# Nanobody design against a bacterial DUF493 domain-containing protein

Target, a bacterial DUF493 domain-containing protein: MDFTKLQNLLDEQVNWPEHYQFKFVVKSEKKMQVLELLDEHHVSEKLSRNGKYTSITSKKLLHSSDEVIQVYEKMSKIEGVISL

Starting nanobody, numbered sequentially along its chain: QVQLVESGGGSVQAGGSLRLSCAASGYTYSINAIAWFRQAPGKGDERVAVIGLLTGITNYADSVKGRFTISQDNAKNTVYLQMNSLKPEDTALYYCASISLDSSDDVTINWGQGTQVTVSS

In silico complex, binder last:
Amino acid sequence: MDFTKLQNLLDEQVNWPEHYQFKFVVKSEKKMQVLELLDEHHVSEKLSRNGKYTSITSKKLLHSSDEVIQVYEKMSKIEGVISL
Amino acid sequence: QVQLVESGGGSVQAGGSLRLSCAASGYTYSINAIAWFRQAPGKGDERVAVIGLLTGITNYADSVKGRFTISQDNAKNTVYLQMNSLKPEDTALYYCASISLDSSDDVTINWGQGTQVTVSS
Repeated sequence: MDFTKLQNLLDEQVNWPEHYQFKFVVKSEKKMQVLELLDEHHVSEKLSRNGKYTSITSKKLLHSSDEVIQVYEKMSKIEGVISL
Repeated sequence: QVQLVESGGGSVQAGGSLRLSCAASGYTYSINAIAWFRQAPGKGDERVAVIGLLTGITNYADSVKGRFTISQDNAKNTVYLQMNSLKPEDTALYYCASISLDSSDDVTINWGQGTQVTVSS
């Protein structure tokens, strides 16, 4: 997985530290795997109308683009998680 | 209301390449991600690749890492799947899906009809 373009964009556009928002979509039966990785984040979740998917929004004060990339790297290890 | 049209499928010899396109139209809300799935005969669906359209973040199934590349062309509202070093086991119906969140974070997924890829030895 190559985060170079995202990291360059973050470094160009964001003044750290900043409250960074993440959004993920995952099959509802796997949502706890995502939530476990967001323990220090402020988190909200929304179940889809048919119950098959859950969107997860999180916010946390981050100090660099590296911290953003670390979150995405951890999420990439969860099968079927969609990082938005 | 999102309409997804796949193209670029066909028959190719093992070791060959194909590029699939997923063109999105008819939407009245933002699309957050596009994913490619495939369904081989007698098997369940497999998510092959996904790209977040704002972040550019990509993810791939282990079976295609290093051989397939997902990319976007925002000017054409199109997402591509470049498939290199194709193997007979890549034979499948390939279809794309759009993933959208509304202002309440409700998930909407729209599915394309698919394009057939056949890889012969």

All structures and changes in binding described here are computed predictions, and none has been measured.

## CDR1 and CDR3

The substitution I34->M, in the binder's CDR1, is classed as affinity-neutral by prediction. Neither isoleucine nor methionine makes a lasting contact with the target, so exchanging these hydrophobic side chains probably matters little. Binder D106 loses its packing and salt bridge with target K46, at no evident cost. The starting sequence remains the baseline, the best design so far and the one on which each substitution is made.

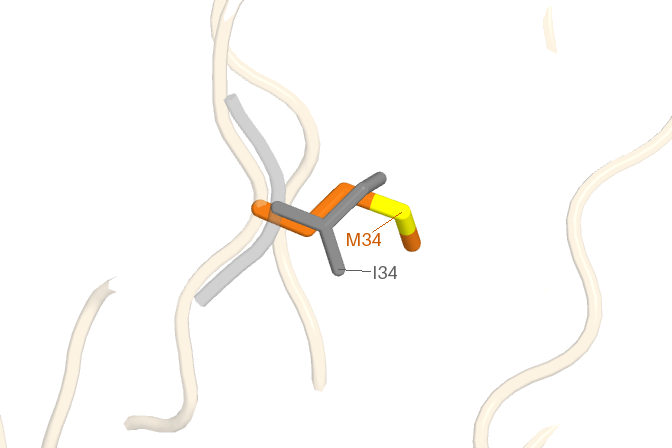
I34->M, with no target residue near enough to draw; close-ups show the old side chain in gray, the new one in orange and target residues in blue. Only one of the repeated predictions is pictured each time, with dashes for its possible hydrogen bonds; some don't hold up in repeat predictions, and the text doesn't count them.

The V107->N variant of the binder, altered in CDR3, is predicted to lose much of its affinity. Valine lies against V25 and S55 on the target's strands. The asparagine design yields no reliable bound structure, so its contacts cannot be read, but a polar amide is plausibly a poor cover for target V25. V107 stays.

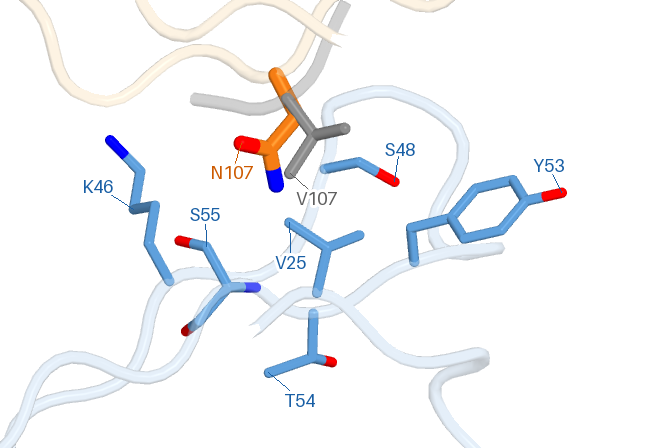
V107->N laid onto the earlier design's pose, with target V25, S48, Y53 and S55.

The binder with L101->Q, also in CDR3, underperforms the baseline in prediction. Leucine touches target K23, S55 and L84, whereas glutamine keeps only K23, to which it adds a hydrogen bond. Binder D105 also loses its hydrogen bonds to target S55 and T57. The new polar contact apparently does not repay the lost packing, and leucine is kept.

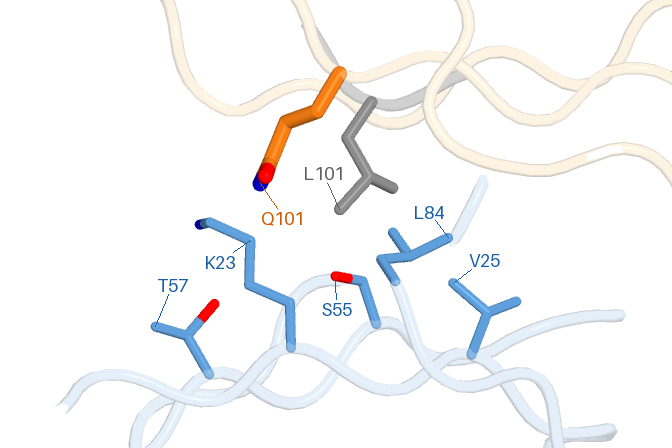
L101->Q, with target K23, S55, T57 and L84.

## Around target L84 and the strands

Taken alone, the L54->R variant in CDR2 is expected to bind the target more tightly than the baseline. Leucine has no persistent partner here, but arginine hydrogen-bonds to the backbone of target L84, the last residue of the modelled chain. A long side chain tipped with hydrogen-bond donors seems well suited to reaching this chain end. The R54 design becomes the baseline.

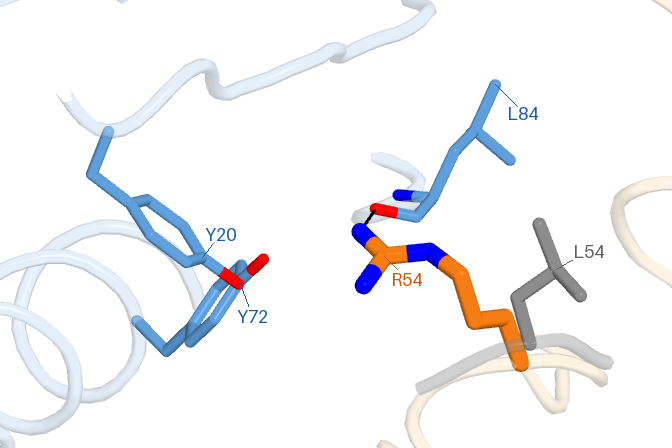
L54->R, with target Y20, Y72 and L84.

For the V107->R variant, the predicted strength of binding shrinks sharply. Arginine rests on target Y53 in place of V25 and S55, and the whole binder shifts. Binder R54 picks up hydrogen bonds to target Y20 and Q21, but framework residue R47 lets go of target G80, and N59 in CDR2 loses the backbone of target S76. A long, charged side chain probably cannot fit where valine sits, and the substitution is dropped.

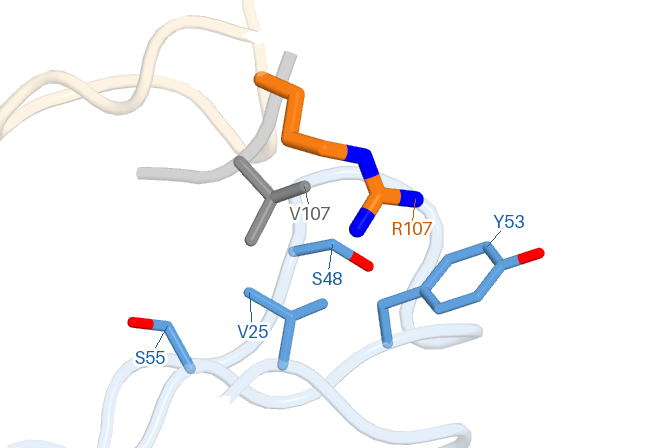
V107->R, with target V25, S48, Y53 and S55.

L101->G leaves the nanobody a much weaker predicted binder. With no side chain, glycine holds none of leucine's contacts with target K23, S55 and L84. The effect extends to CDR2, where R54 loses its bond to target L84 and I57 comes away from target S83. This suggests that leucine helps seat the binder on the target's chain end, and the baseline retains it.

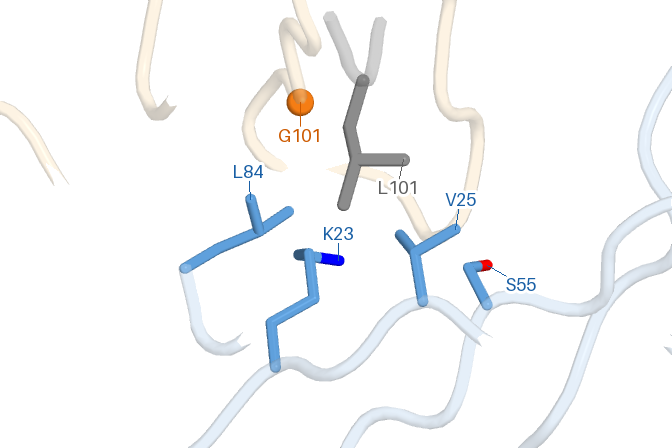
L101->G, with target K23, V25, S55 and L84.

The substitution L101->F is classed as strongly affinity-reducing in the model. Phenylalanine touches the same target residues as leucine: K23, S55 and L84. However, binder D105 loses its hydrogen bonds to target S55 and T57, and binder N59 its bond to target S76, while binder S104 gains a backbone bond to target K46. The larger, flat ring may displace its neighbours, so hydrophobicity alone does not seem sufficient. The baseline is unchanged.

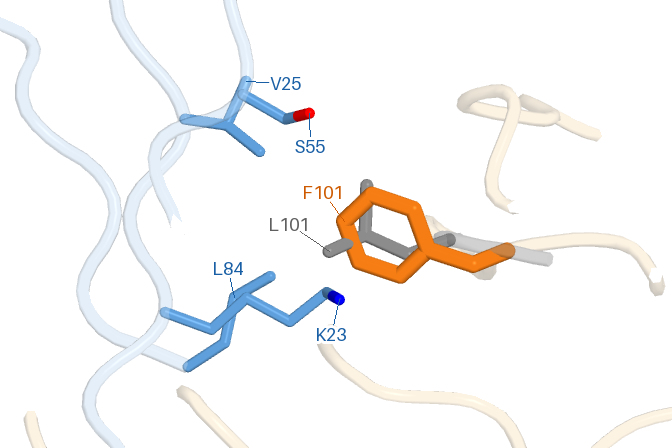
L101->F, with target K23, V25, S55 and L84.

The G52->N variant, in CDR2, is predicted to keep about the same affinity. Glycine only grazes target S83, whereas asparagine hydrogen-bonds to its backbone, and binder framework residue D45 gains salt bridges with target K27 and K52. In exchange, binder N32 and R54 lose their contacts with target L84, and binder R47 its bond to target G80. The gains and losses appear to cancel, and G52 stays.

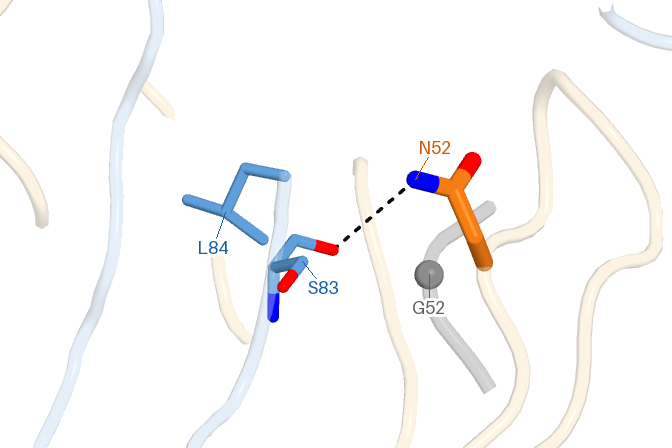
G52->N, with target S83 and L84.

The binder with L101->P falls far below the baseline in predicted binding. No dependable complex emerges to compare with leucine's packing on target K23, S55 and L84. Proline has a shorter reach and restricts the backbone, and either property could upset CDR3. It is not carried forward.

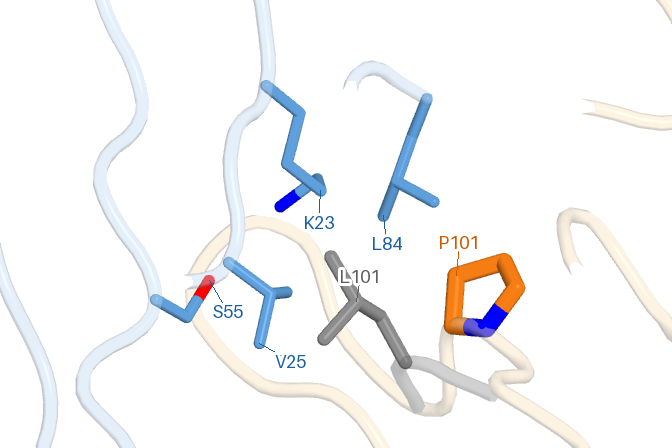
L101->P, with target K23, V25, S55 and L84.

## Target helices and the C-terminal loop

On its own, T55->L in CDR2 is expected to make the binder hold the target more tightly than the baseline does. Threonine touches target L6, while leucine spans both L6 and Y72, two helical residues whose nonpolar surfaces probably suit the larger aliphatic side chain. Binder N59 gains hydrogen bonds to the backbone of target I78, G80 and V81, although binder L101 slips off target K23. L55 joins R54 in the baseline.

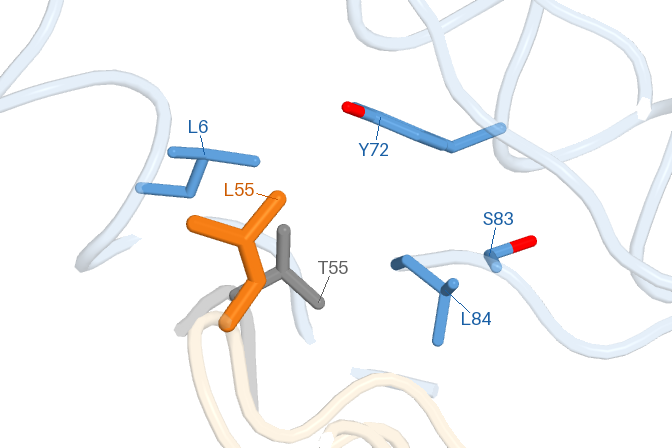
T55->L, with target L6, Y72, S83 and L84.

For the I99->V variant in CDR3, the computed strength of binding persists, roughly unchanged. Isoleucine bridges target V25 and I82, and the shorter valine reaches only V25. Binder I57 also loses target F3, and binder N59 its bond to target G80. The contacts do not explain why these losses cost so little. The baseline keeps I99.

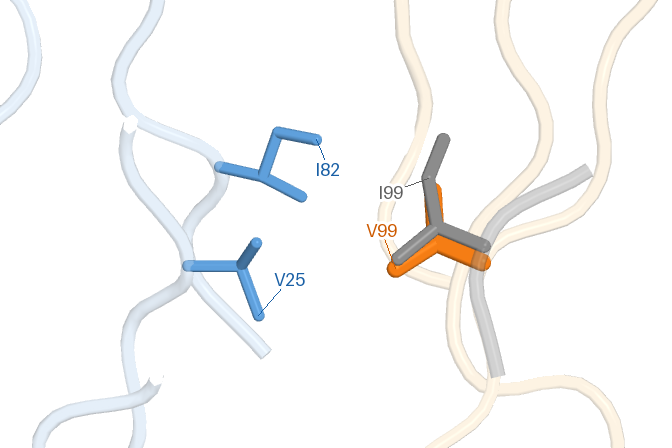
I99->V, with target V25 and I82.

A33->P, in CDR1, leaves the nanobody a far weaker binder by prediction. Alanine only brushes target I82 and L84, and proline presses against both. Yet the adjacent binder residue N32 loses target L84, and binder I57 loses target F3 and S83. Proline's rigid ring may distort the loop or hold nearby residues off the surface, outweighing its own closer contact. A33 is retained.

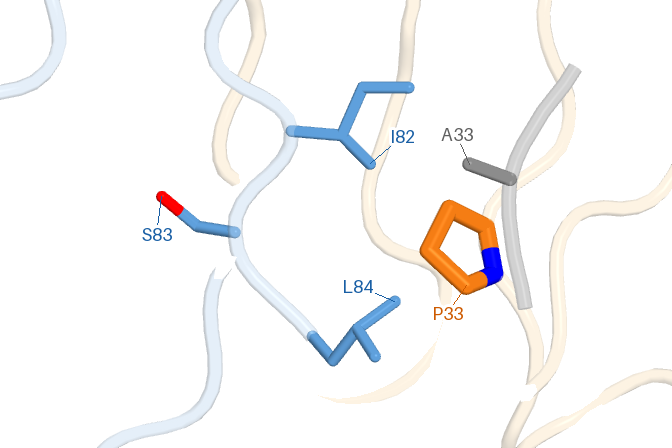
A33->P, with target I82, S83 and L84.

The paired substitutions N59->T in CDR2 and L101->Y in CDR3 are classed, by prediction, as strongly affinity-reducing. In the baseline, N59 hydrogen-bonds to the backbone of target S76, I78, G80 and V81, and L101 lies on target V25, S55 and L84. The variant has no trustworthy bound pose. Threonine lacks asparagine's amide and tyrosine brings a ring like that of F101, so either could be responsible. Neither is adopted.

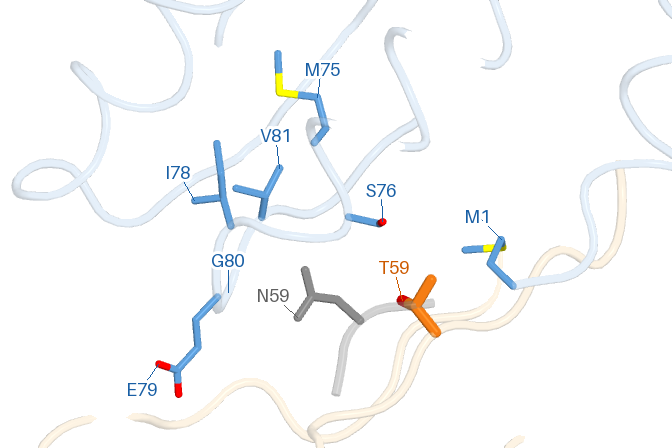
N59->T, with target S76, I78, G80 and V81.

The G56->S variant, in CDR2, keeps roughly its predicted affinity. Glycine and serine both make only glancing contact with target M1, and the one loss is the bond from binder N59 to target G80. The position seems to have room for a small side chain but little to offer it. G56 stays.

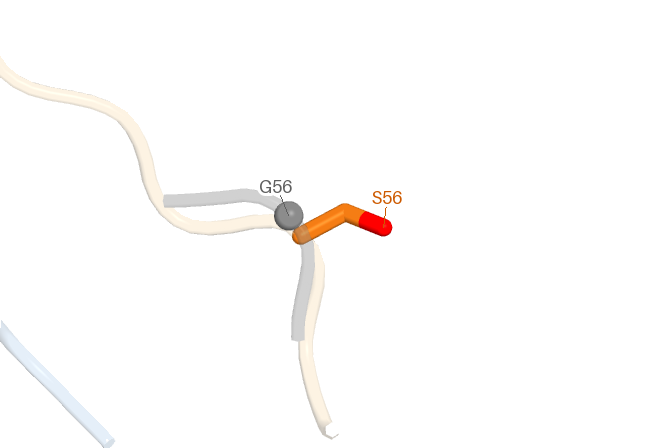
G56->S, with no target residue near enough to draw.

The binder with I57->Q, in CDR2, is predicted to underperform the baseline by a wide margin. Isoleucine nestles against target F3, Y72 and S83. Glutamine leaves both aromatic residues, touching target M1 and hydrogen-bonding to the S83 backbone. Binder R54 loses its bond to target L84, and binder N59 those to target I78 and G80. The aromatic patch apparently needs a nonpolar partner, and I57 remains.

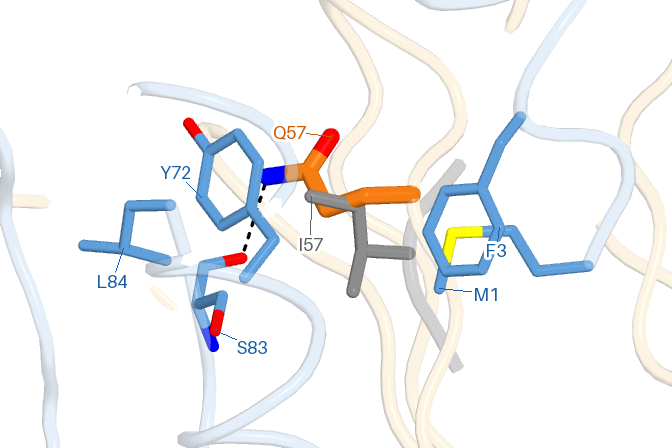
I57->Q, with target M1, F3, Y72 and S83.

By itself, the R54->W variant is expected to bind the target less tightly than the baseline. Arginine's hydrogen bond to the target L84 backbone disappears, and tryptophan finds no stable contact. Binder L55 also moves from target L6 to L84. Like the original leucine, tryptophan offers nonpolar bulk where a far-reaching polar group seems more useful. R54 is kept.

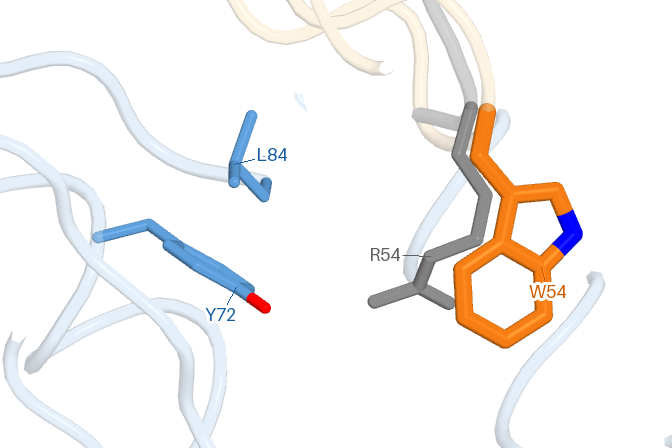
R54->W, with target Y72 and L84.

## CDR3 on the strands and CDR2 on the helices

For the variant combining L101->V and V107->S, the modelled strength of binding shrinks greatly. At binder position 101, valine keeps target L84 but loses leucine's contacts with target V25 and S55. At 107, serine gives up target V25 and merely skims S48. Both side chains are smaller, which probably leaves the strands poorly covered, though their effects cannot be separated. Both substitutions are discarded.

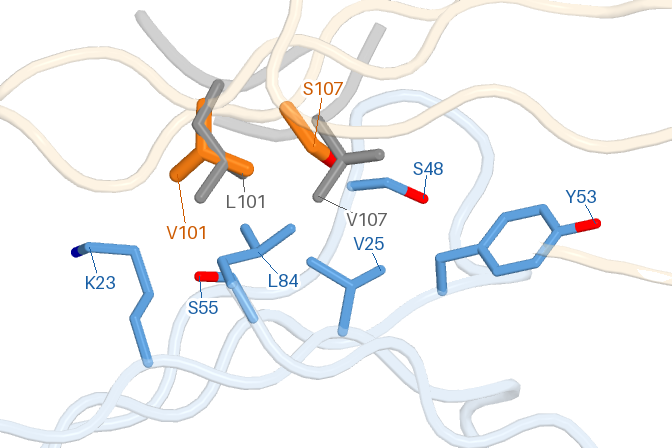
L101->V and V107->S, with target V25, S48, S55 and L84.

Together, I99->F and V107->I leave the nanobody a stronger predicted binder. Phenylalanine keeps isoleucine's contacts with target V25 and I82 and adds Y53. Where V107 touches only target V25, I107 lies along target S48, Y53, T54 and S55. Binder S104 also gains a backbone hydrogen bond to target K46. The larger nonpolar pair plausibly covers the strands more fully, but neither substitution is tested alone, so the credit belongs to the pair. Both enter the baseline.

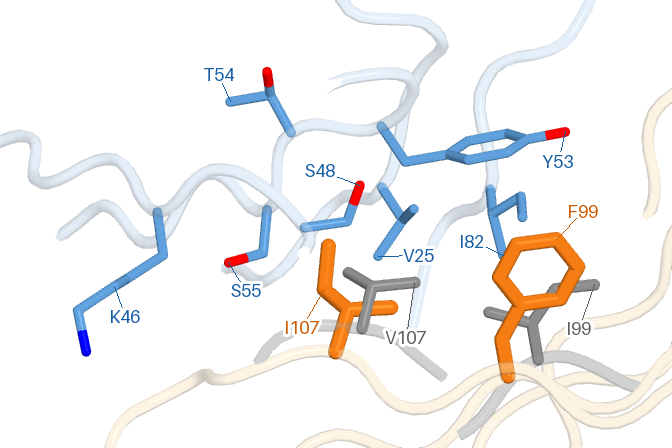
I99->F and V107->I, with target V25, Y53, S55 and I82.

The substitution L55->D is classed as strongly affinity-reducing in prediction. Leucine's packing on target L6 and Y72 gives way to faint contact between aspartate and target K5 and L6, and the binder shifts position. Binder N32 and R54 lose target L84, and binder I57 loses target Y72, while the framework makes new contacts with target K27, K52 and Y53. A short, charged side chain probably suits this nonpolar patch poorly. L55 stays.

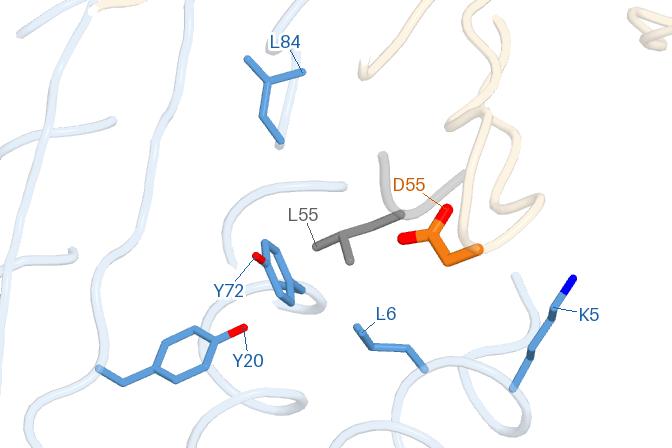
L55->D, with target K5, L6, Y72 and L84.

## The complete interface

The best design carries L54->R, T55->L, I99->F and V107->I. It is predicted to bind far better than the starting nanobody, and its interface is modelled with confidence.

Final sequence: QVQLVESGGGSVQAGGSLRLSCAASGYTYSINAIAWFRQAPGKGDERVAVIGLRLGITNYADSVKGRFTISQDNAKNTVYLQMNSLKPEDTALYYCASFSLDSSDDITINWGQGTQVTVSS

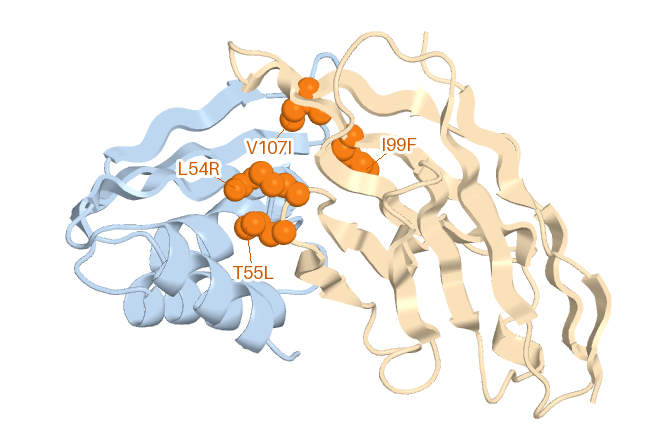
The whole final complex, with the target in pale blue, the binder in pale orange and the side chains that differ from the start as orange spheres.

## What this target wants from a binder

On the target's strands and the adjoining I82 and L84, the predictions favor closely fitted nonpolar side chains from CDR3. Binder position 101 prefers leucine to every alternative tried, whether polar, smaller, aromatic or proline. Position 107 suits valine or, paired with F99, isoleucine; designs with asparagine, arginine or serine there fare badly, the last alongside another substitution. Position 99 is more forgiving among hydrophobic residues. Beside this packing, binder D105 and D106 form salt bridges with target K23 and K46, although neither is substituted to test its worth.

At target F3, L6 and Y72, the predictions favor aliphatic side chains from CDR2: leucine at binder position 55 and isoleucine at 57. The target's C-terminal stretch also offers backbone for hydrogen bonds. Arginine at binder position 54 reaches target L84 and is preferred to leucine or tryptophan. Binder N59 bonds to target I78, G80 and V81, though its contribution is never isolated.

The predictions argue against proline at binder positions 33 and 101, aspartate at 55 and glutamine at 57, while the substitutions tried at 34, 52 and 56 make little difference. Above all, they disfavor trading well-fitted nonpolar packing for a new hydrogen bond.